The surface covered by this binder was a largely hydrophobic patch of helices and adjoining loops, with a few polar side chains, near the C-terminus of a cupin domain-containing protein from Aquimarina. The binder was a helical miniprotein of 63 residues. All structures and effects described here were computed, and none was measured experimentally.

Target sequence: MKQQLFYNPINKESIRILKNAVEAGAERIVIEVKLGPNGGNPIHYHKKITEHFFPLEGTLGLHFNGKEVNLNPGEDLAVLPYDNHRFYNPSKAEFISFKVIITPPIESFEWFLKAQFGLVNDGRVFSALQLPKNPLHLLVLLKWGDTQTKSIFYSLAQPLLKLGYIIAKIFGVERKLKLRHC

Starting binder sequence: MPFFKREDDGDITLAELFELFFRLALQYPEDSPEYLEMAEEAEDVFAEKVAGYYALSFKYFFN

A model of the two together, with the target as the first chain:
Amino acid sequence: MKQQLFYNPINKESIRILKNAVEAGAERIVIEVKLGPNGGNPIHYHKKITEHFFPLEGTLGLHFNGKEVNLNPGEDLAVLPYDNHRFYNPSKAEFISFKVIITPPIESFEWFLKAQFGLVNDGRVFSALQLPKNPLHLLVLLKWGDTQTKSIFYSLAQPLLKLGYIIAKIFGVERKLKLRHC
Amino acid sequence: MPFFKREDDGDITLAELFELFFRLALQYPEDSPEYLEMAEEAEDVFAEKVAGYYALSFKYFFN
């Protein structure tokens, strides 16, 4: 099966990786997302990647640096490194779909995409927050996904988060998640 | 048989976990089933030991 579907039943989100980090000559990752009513992710930013959003069906909601933006098919928005953002489906009733183009094509970001869905389907997240039940899993996902938050507590905790990721590597958590889900 | 169980059935401390882990890691090749099982158990014990701090951290760091 050339384009595996990854599905999250908690928020009725599915993705297909149309171009991966290694197959397409390493120019970009391209994913297609379908997102159920009220679906979305938490506010965050990335240090290394640009995410370029293209609605396909319905209206895509974006929080973008403190502003709420609605994108309709034919419109687009690029989220650059350090832009604080989240995507969401503003409809309470309808599914939406959109394409995301991710540059540069970092292989570990693809691992993040796959493992996030894998942990949900393994029952290893708390459903209300979709938070991994194991903090070492969370730290690996945050590293792989280049996922940062603009918070004084997050900034002050950086040495501790780095130590936690080292502990995850020592216990083989990164290898285990990669083998199981990626 | 658990790798990280005290003889008195008391709770292992984090310091004891890491000390014992590194001693056991010298006994098994990294690709052996015993090492992998030991490492997975160490992961689970660590996660359990920090569970309260984890819940509190998430509440304040991401909200």
């Amino acid at each position: 099966m050339k384009q595996q579907l990854f599905y999250n039943p908690i928020n009725k989100e599915s993705i297909r990786i149309l171009k991966n980090a290694v197959e397409a000559g390493a120019e970009r990752i391209v994913i297609e997302v379908k997102l159920g009513p009220n679906g979305g992710n938490p506010i965050h930013y990335h240090k290394k990647i640009t995410e370029h959003f293209f609605p396909l069906e319905g209206t895509l909601g974006l929080h973008f640096n403190g502003k709420e933006v609605n994108l309709n098919p034919g419109e687009d928005l690029a989220v650059l490194p350090y832009d604080n953002h989240r995507f969401y489906n503003p409809s309470k009733a309808e599914f939406i779909s959109f394409k995301v183009i991710i540059t540069p094509p970092i292989e570990s970001f693809e691992w993040f995409l796959k493992a996030q869905f894998g942990l949900v389907n393994d029952g290893r997240v708390f459903s209300a927050l979709q938070l991994p039940k194991n903090p070492l899993h969370l730290l690996v996902l945050l590293k792989w996904g280049d996922t940062q938050t603009k918070s004084i507590f997050y900034s002050l905790a950086q040495p501790l988060l780095k130590l936690g990721y080292i502990i995850a590597k020592i216990f083989g958590v990164e290898r285990k998640l990669k083998l199981r889900h990626c | 048989m658990p790798f990280f169980k005290r003889e008195d059935d008391g709770d292992i401390t984090l310091a004891e976990l890491f000390e014992l882990f590194f001693r056991l890691a010298l006994q098994y090749p990294e690709d052996s089933p015993e090492y992998l099982e030991m490492a997975e158990e160490a992961e689970d014990v660590f996660a359990e030991k920090v569970a309260g701090y984890y819940a509190l951290s998430f509440k304040y760091f991401f909200n």

In the starting model, Phe18, Phe21 and Phe22 of binder helix 1 covered a patch formed by target Ile167, Ile170 and Phe171. Binder helix 2 reached the same patch through Ala42 and Phe46, then ran past target Pro135 toward Phe153. This design was the initial reference, meaning the best design so far, on which each step was built and against which it was judged.

Step 1 combined p.Gly10Ser and p.Phe18Tyr, and predicted affinity was much lower. Binder Gly10 lay in a loop without steady target contact, whereas Phe18 had rested against target Ile167 and Phe171. The variant could not be placed reliably on the target. A hydroxyl may have been costly in that nonpolar patch, but reduced loop flexibility could also have contributed.

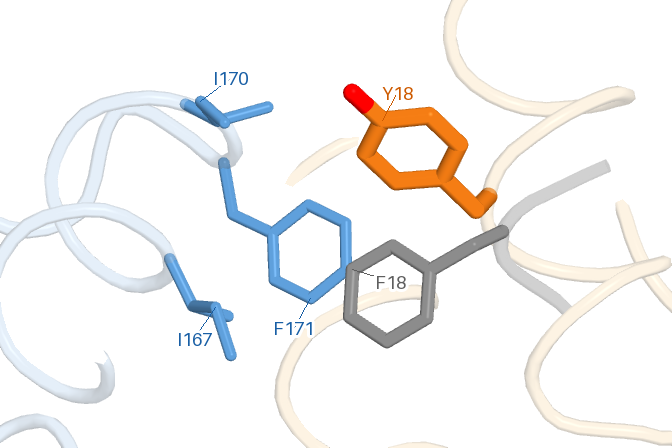
Binder p.Phe18Tyr is shown with the old side chain in gray, the new one in orange, and target Ile167, Ile170 and Phe171 in blue. Here and below, any dashes link polar atoms that lie close in one sampled model; a bond that most other predictions lack is treated as absent in the text.

With p.Val50Phe, in step 2, the binder was predicted to bind more weakly. This helix 2 valine had only grazed target Pro135. No dependable binding geometry emerged for the phenylalanine variant, suggesting that light contact did not mean room for a ring.

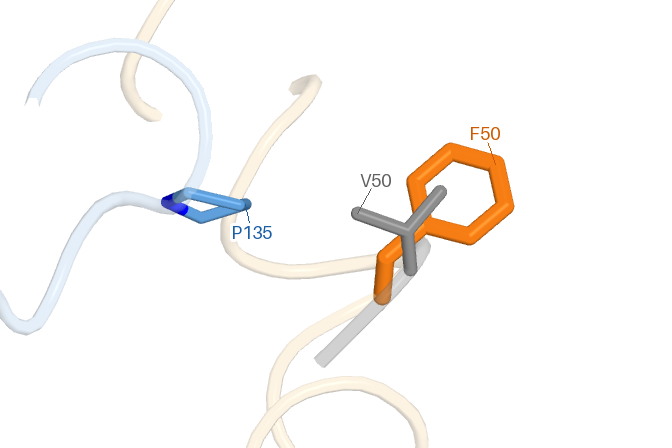
Binder p.Val50Phe is drawn beside target Pro135.

Step 3 introduced p.Glu43Tyr, which made binding far less likely, by the model. From helix 2, the glutamate had hydrogen-bonded to target Asn134 and His137, formed a salt bridge with Lys176, and lain against Phe171 and Val173. The variant's position was uncertain, but a bulky, neutral ring presumably could not reproduce that polar network.

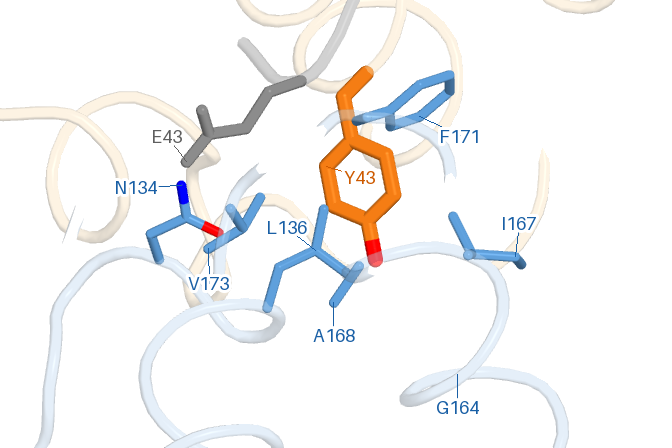
Binder p.Glu43Tyr is overlaid on the reference pose, near target Asn134, Leu136, Phe171 and Val173.

Step 4 paired p.Glu43Gln with p.Lys59Leu and lowered predicted affinity. Glutamine kept roughly the shape of glutamate but lacked the charge that had paired with target Lys176. Binder Lys59, farther along helix 2, had made no lasting contact. The new complex was poorly defined, and this step could not separate the two effects.

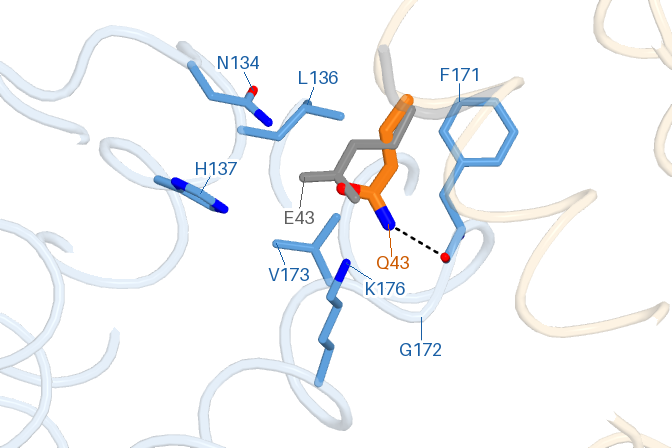
Binder p.Glu43Gln appears with target Asn134, His137 and Lys176.

After p.Tyr54Glu in step 5, much weaker binding was predicted. The helix 2 tyrosine had nestled among target Leu131, Asn134, Pro135 and Leu138 and hydrogen-bonded to the backbone of Pro132. No convincing complex was obtained, probably because a broad ring had given way to a charge in mostly nonpolar surroundings.

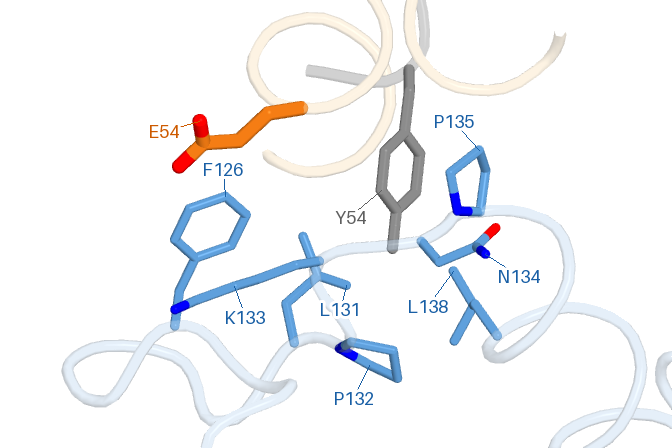
Binder p.Tyr54Glu is superimposed on the reference pose, among target Leu131, Pro132, Pro135 and Leu138.

In step 6, p.Glu43Gln and p.Phe58Ile together left the design less likely to bind, by the model. Binder Phe58, late in helix 2, had touched target Leu129 and Leu131, while Glu43 had supplied the salt bridge. The new contacts could not be trusted, and either substitution might have been responsible.

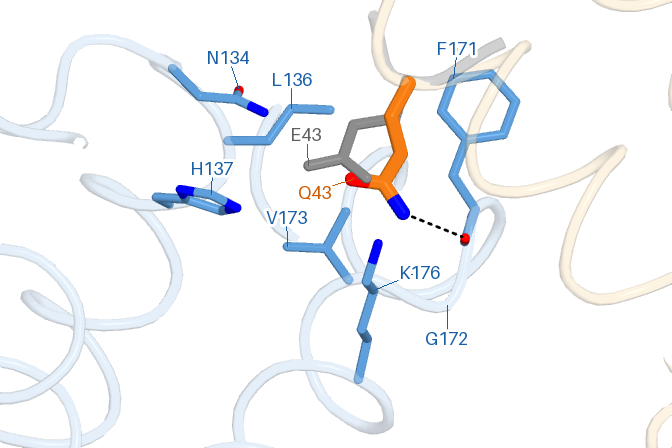
Target Asn134, His137, Val173 and Lys176 are shown around binder p.Glu43Gln.

Step 7 tested p.Tyr54Phe, and predicted affinity fell steeply. Only the hydroxyl was removed, yet the binder no longer had a well-defined position. This implied that the hydrogen bond to the backbone of target Pro132 mattered and that the ring alone was insufficient.

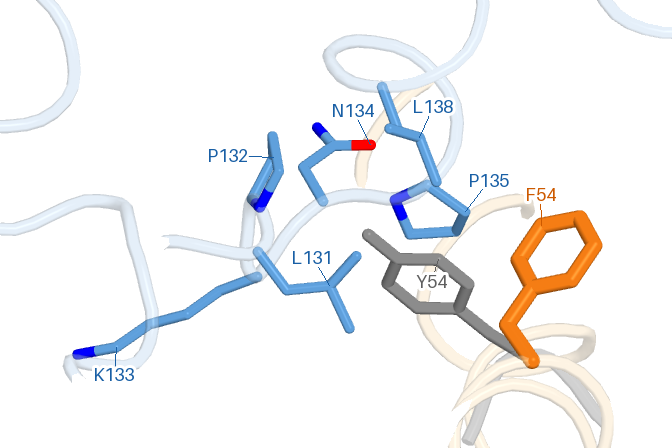
Binder p.Tyr54Phe is shown with target Pro132, Asn134, Pro135 and Leu138.

The step 8 variant, p.Ala42Val, was predicted to bind far more weakly. The alanine methyl had sat directly against target Phe171. Valine yielded no reliable arrangement, and its branched side chain may have crowded a close fit or destabilized helix 2.

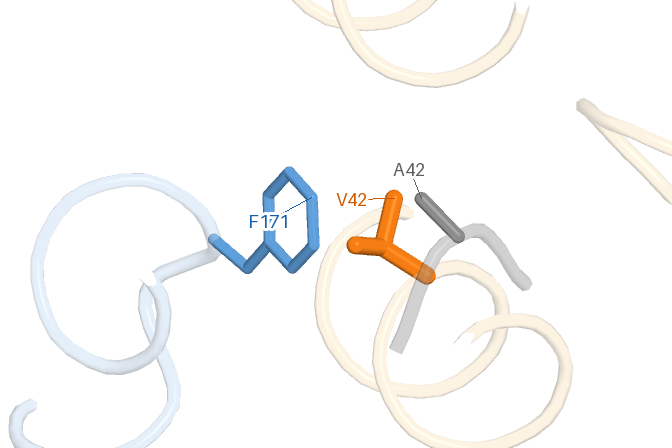
Binder p.Ala42Val is drawn next to target Phe171.

Step 9, p.Glu40Phe, gave lower predicted affinity. This helix 2 glutamate had made only marginal contact with target Lys176, and the variant's placement was unresolved. Lost electrostatic attraction was possible, but the contacts explained little.

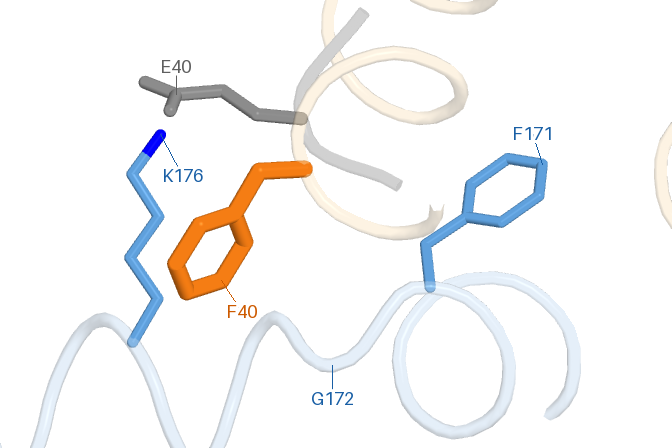
Binder p.Glu40Phe appears near target Phe171, Gly172 and Lys176.

When step 10 joined p.Ala42Leu to p.Glu43Trp, the model made binding much less likely. Both side chains had adjoined target Phe171 and both grew, while the carboxylate serving target Asn134, His137 and Lys176 disappeared. Crowding, lost polar bonds or both could explain why no credible complex emerged.

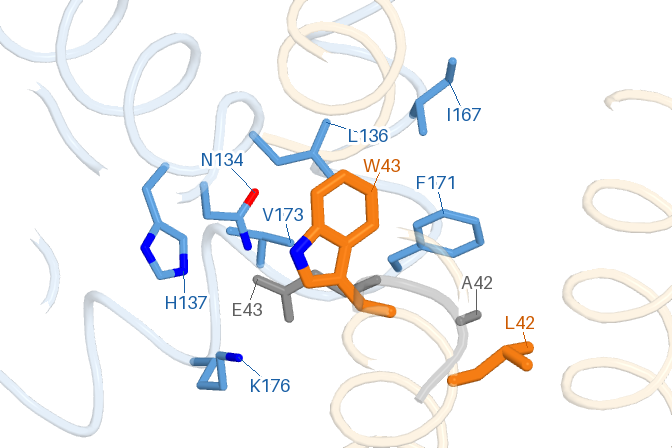
Binder p.Ala42Leu and p.Glu43Trp are laid onto the reference pose, with target Asn134, His137, Phe171 and Lys176.

Step 11 made p.Glu43Gln alone, and the design was predicted to bind more weakly. Its pose was again uncertain. An amide could still form hydrogen bonds but no salt bridge to target Lys176, so the charge appeared important. The milder penalty than with tyrosine suggested that shape counted too. This substitution could have sufficed for the losses in steps 4 and 6.

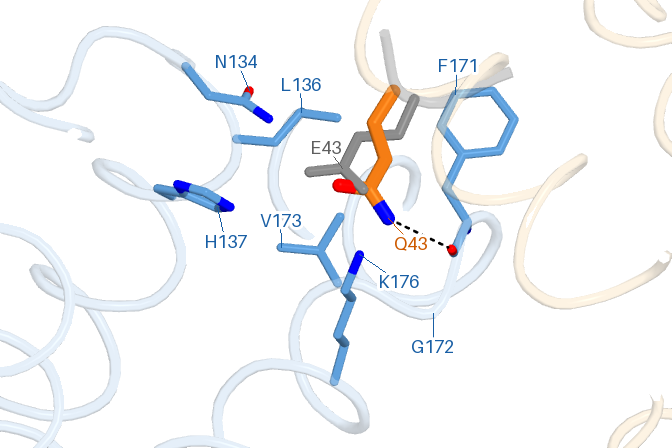
Binder p.Glu43Gln is seen alongside target Asn134, His137, Phe171 and Lys176.

In step 12, p.Leu56Ile left predicted affinity essentially unchanged. Neither side chain made persistent target contact from this helix 2 position, consistent with a neutral exchange. The substitution was not retained.

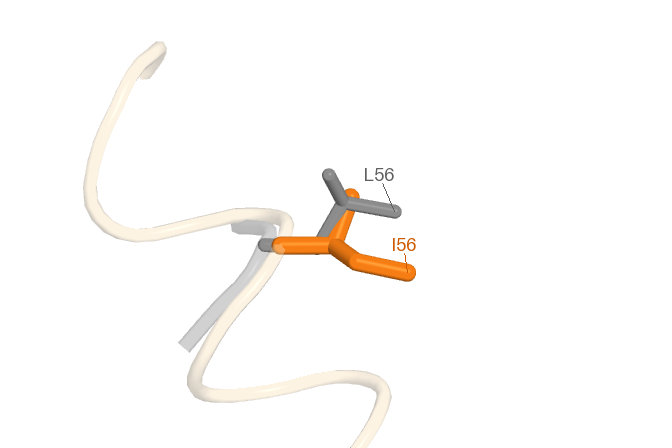
Binder p.Leu56Ile is shown with no target residue near enough to draw.

Step 13 brought together p.Leu17Val and p.Val50Tyr, with much weaker predicted binding. Binder Leu17, in helix 1, had brushed target Phe171, as Val50 had brushed target Pro135. The variant could not be positioned with confidence. A ring at position 50 may again have fitted poorly, although shortening residue 17 might also have hurt. The starting design remained the reference.

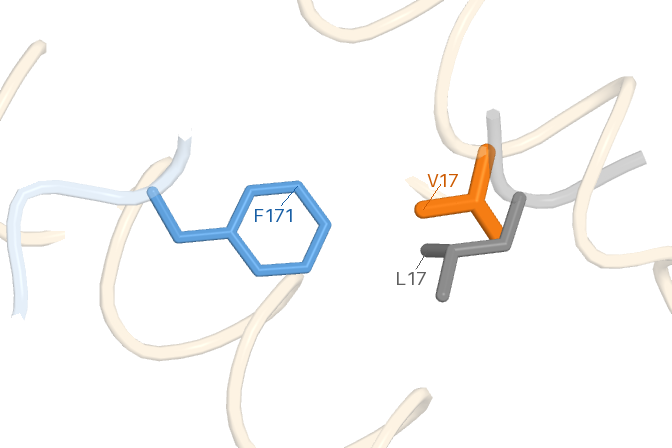
Binder p.Leu17Val is drawn with target Phe171.

Carrying p.Phe58Ile alone, the step 14 design was predicted to bind more tightly. Isoleucine kept the contact with target Leu131 and gave up Leu129. Binder Phe61 now reached target Tyr154, and binder Phe62 met target Leu131, which binder Tyr54 had released. The smaller side chain seemed to let the binder's C-terminal end settle differently, a benefit apparently outweighed by p.Glu43Gln in step 6. This design became the reference.

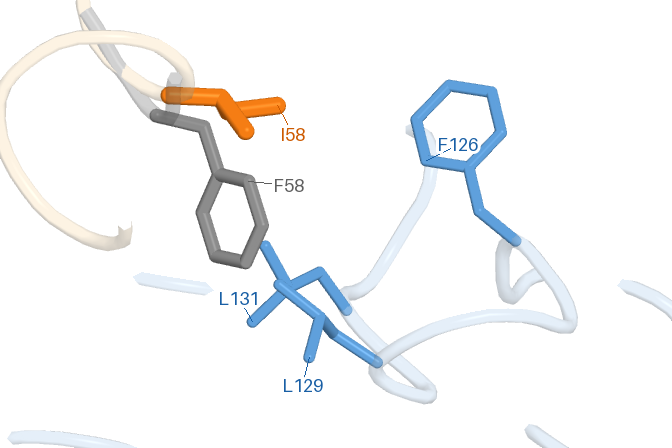
Binder p.Phe58Ile appears with target Phe126, Leu129 and Leu131.

Step 15 added p.Glu30Trp and p.Tyr54Ile, and predicted affinity dropped far below that of the new reference. Binder Glu30, in a loop, had scarcely reached target Arg175. Binder Tyr54 had still bonded to the backbone of target Pro132 and leaned on Pro135 and Leu138. No trustworthy complex resulted. Steps 5 and 7 made the missing tyrosine a likely cause, without excluding an effect of the tryptophan.

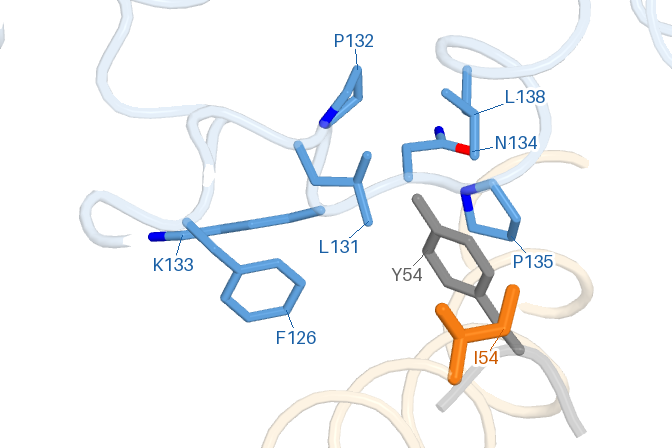
Binder p.Tyr54Ile is shown among target Pro132, Pro135 and Leu138.

With p.Tyr53Leu, in step 16, the design was more likely to bind, by the model. The helix 2 tyrosine had lacked a steady target partner, whereas leucine lightly touched target Leu160. Elsewhere, binder Glu40 gained a salt bridge to target Lys176, binder Tyr60 a backbone hydrogen bond to target Ser151, and binder Phe61 a contact with target Leu161. The benefit may therefore have been largely indirect. The substitution joined p.Phe58Ile in the reference.

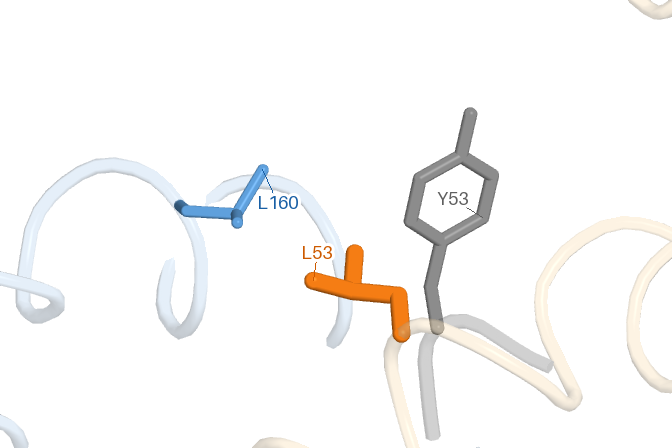
Binder p.Tyr53Leu is drawn beside target Leu160.

Step 17 combined p.Ser57Val and p.Phe61Val, and predicted affinity was higher. In helix 2, Ser57 had made no stable target contact, while valine just reached target Leu160. Binder Val61 retained target Phe153 and Tyr154 but lost the phenylalanine's contacts with Ala157 and Leu161 and its backbone hydrogen bond to Thr149. Binder Leu53 now pressed against target Leu160, and binder Phe62 against target Leu138 and Leu142. The salt bridge and hydrogen bond gained in step 16 disappeared, as did the contact of binder Glu43 with target Phe171. Better nonpolar packing plausibly outweighed these losses, though neither substitution could be credited alone. Both were kept.

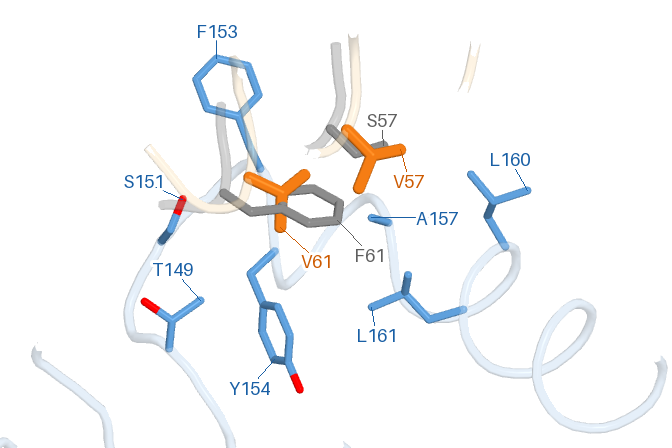
Binder p.Ser57Val and p.Phe61Val are shown with target Phe153, Tyr154, Ala157 and Leu160.

The best design of the series thus carried p.Tyr53Leu, p.Ser57Val, p.Phe58Ile and p.Phe61Val. It was predicted to bind far more tightly than the starting design, with a confidently modelled interface.

Final binder sequence: MPFFKREDDGDITLAELFELFFRLALQYPEDSPEYLEMAEEAEDVFAEKVAGLYALVIKYVFN

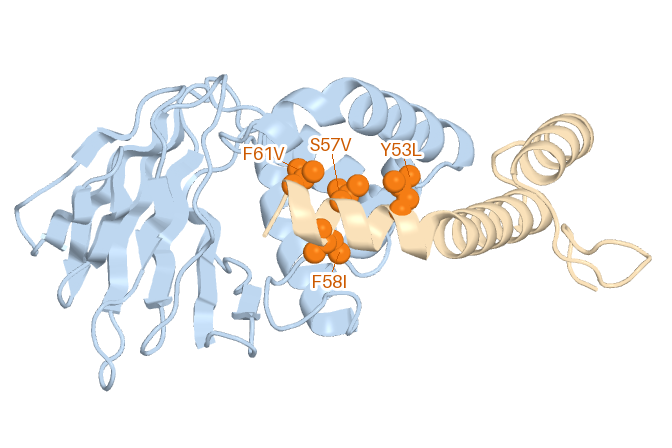
The whole final complex is shown with the target in pale blue, the binder in pale orange, and side chains differing from the start as orange spheres.

Overall, the predictions favored a broad hydrophobic face with precisely placed polar anchors. Binder Phe18, Phe21, Phe22 and Phe46 covered the target patch around Ile167, Ile170 and Phe171, although none was varied alone, and alanine was preferred to valine at binder position 42. The anchors were a glutamate at 43, facing target Asn134, His137 and Lys176, and a tyrosine at 54, bonding to the backbone of target Pro132. Toward the binder's C-terminus, the models favored aliphatic side chains: leucine at 53 against target Leu160, isoleucine at 58 against target Phe126 and Leu131, and the valines at 57 and 61 as a pair, with binder Phe62 resting on target Leu131, Leu138, Leu142 and Tyr154. They disfavored removing the charge at binder position 43 or the hydroxyl at 54, enlarging residue 42, and placing aromatic rings at 40 or 50.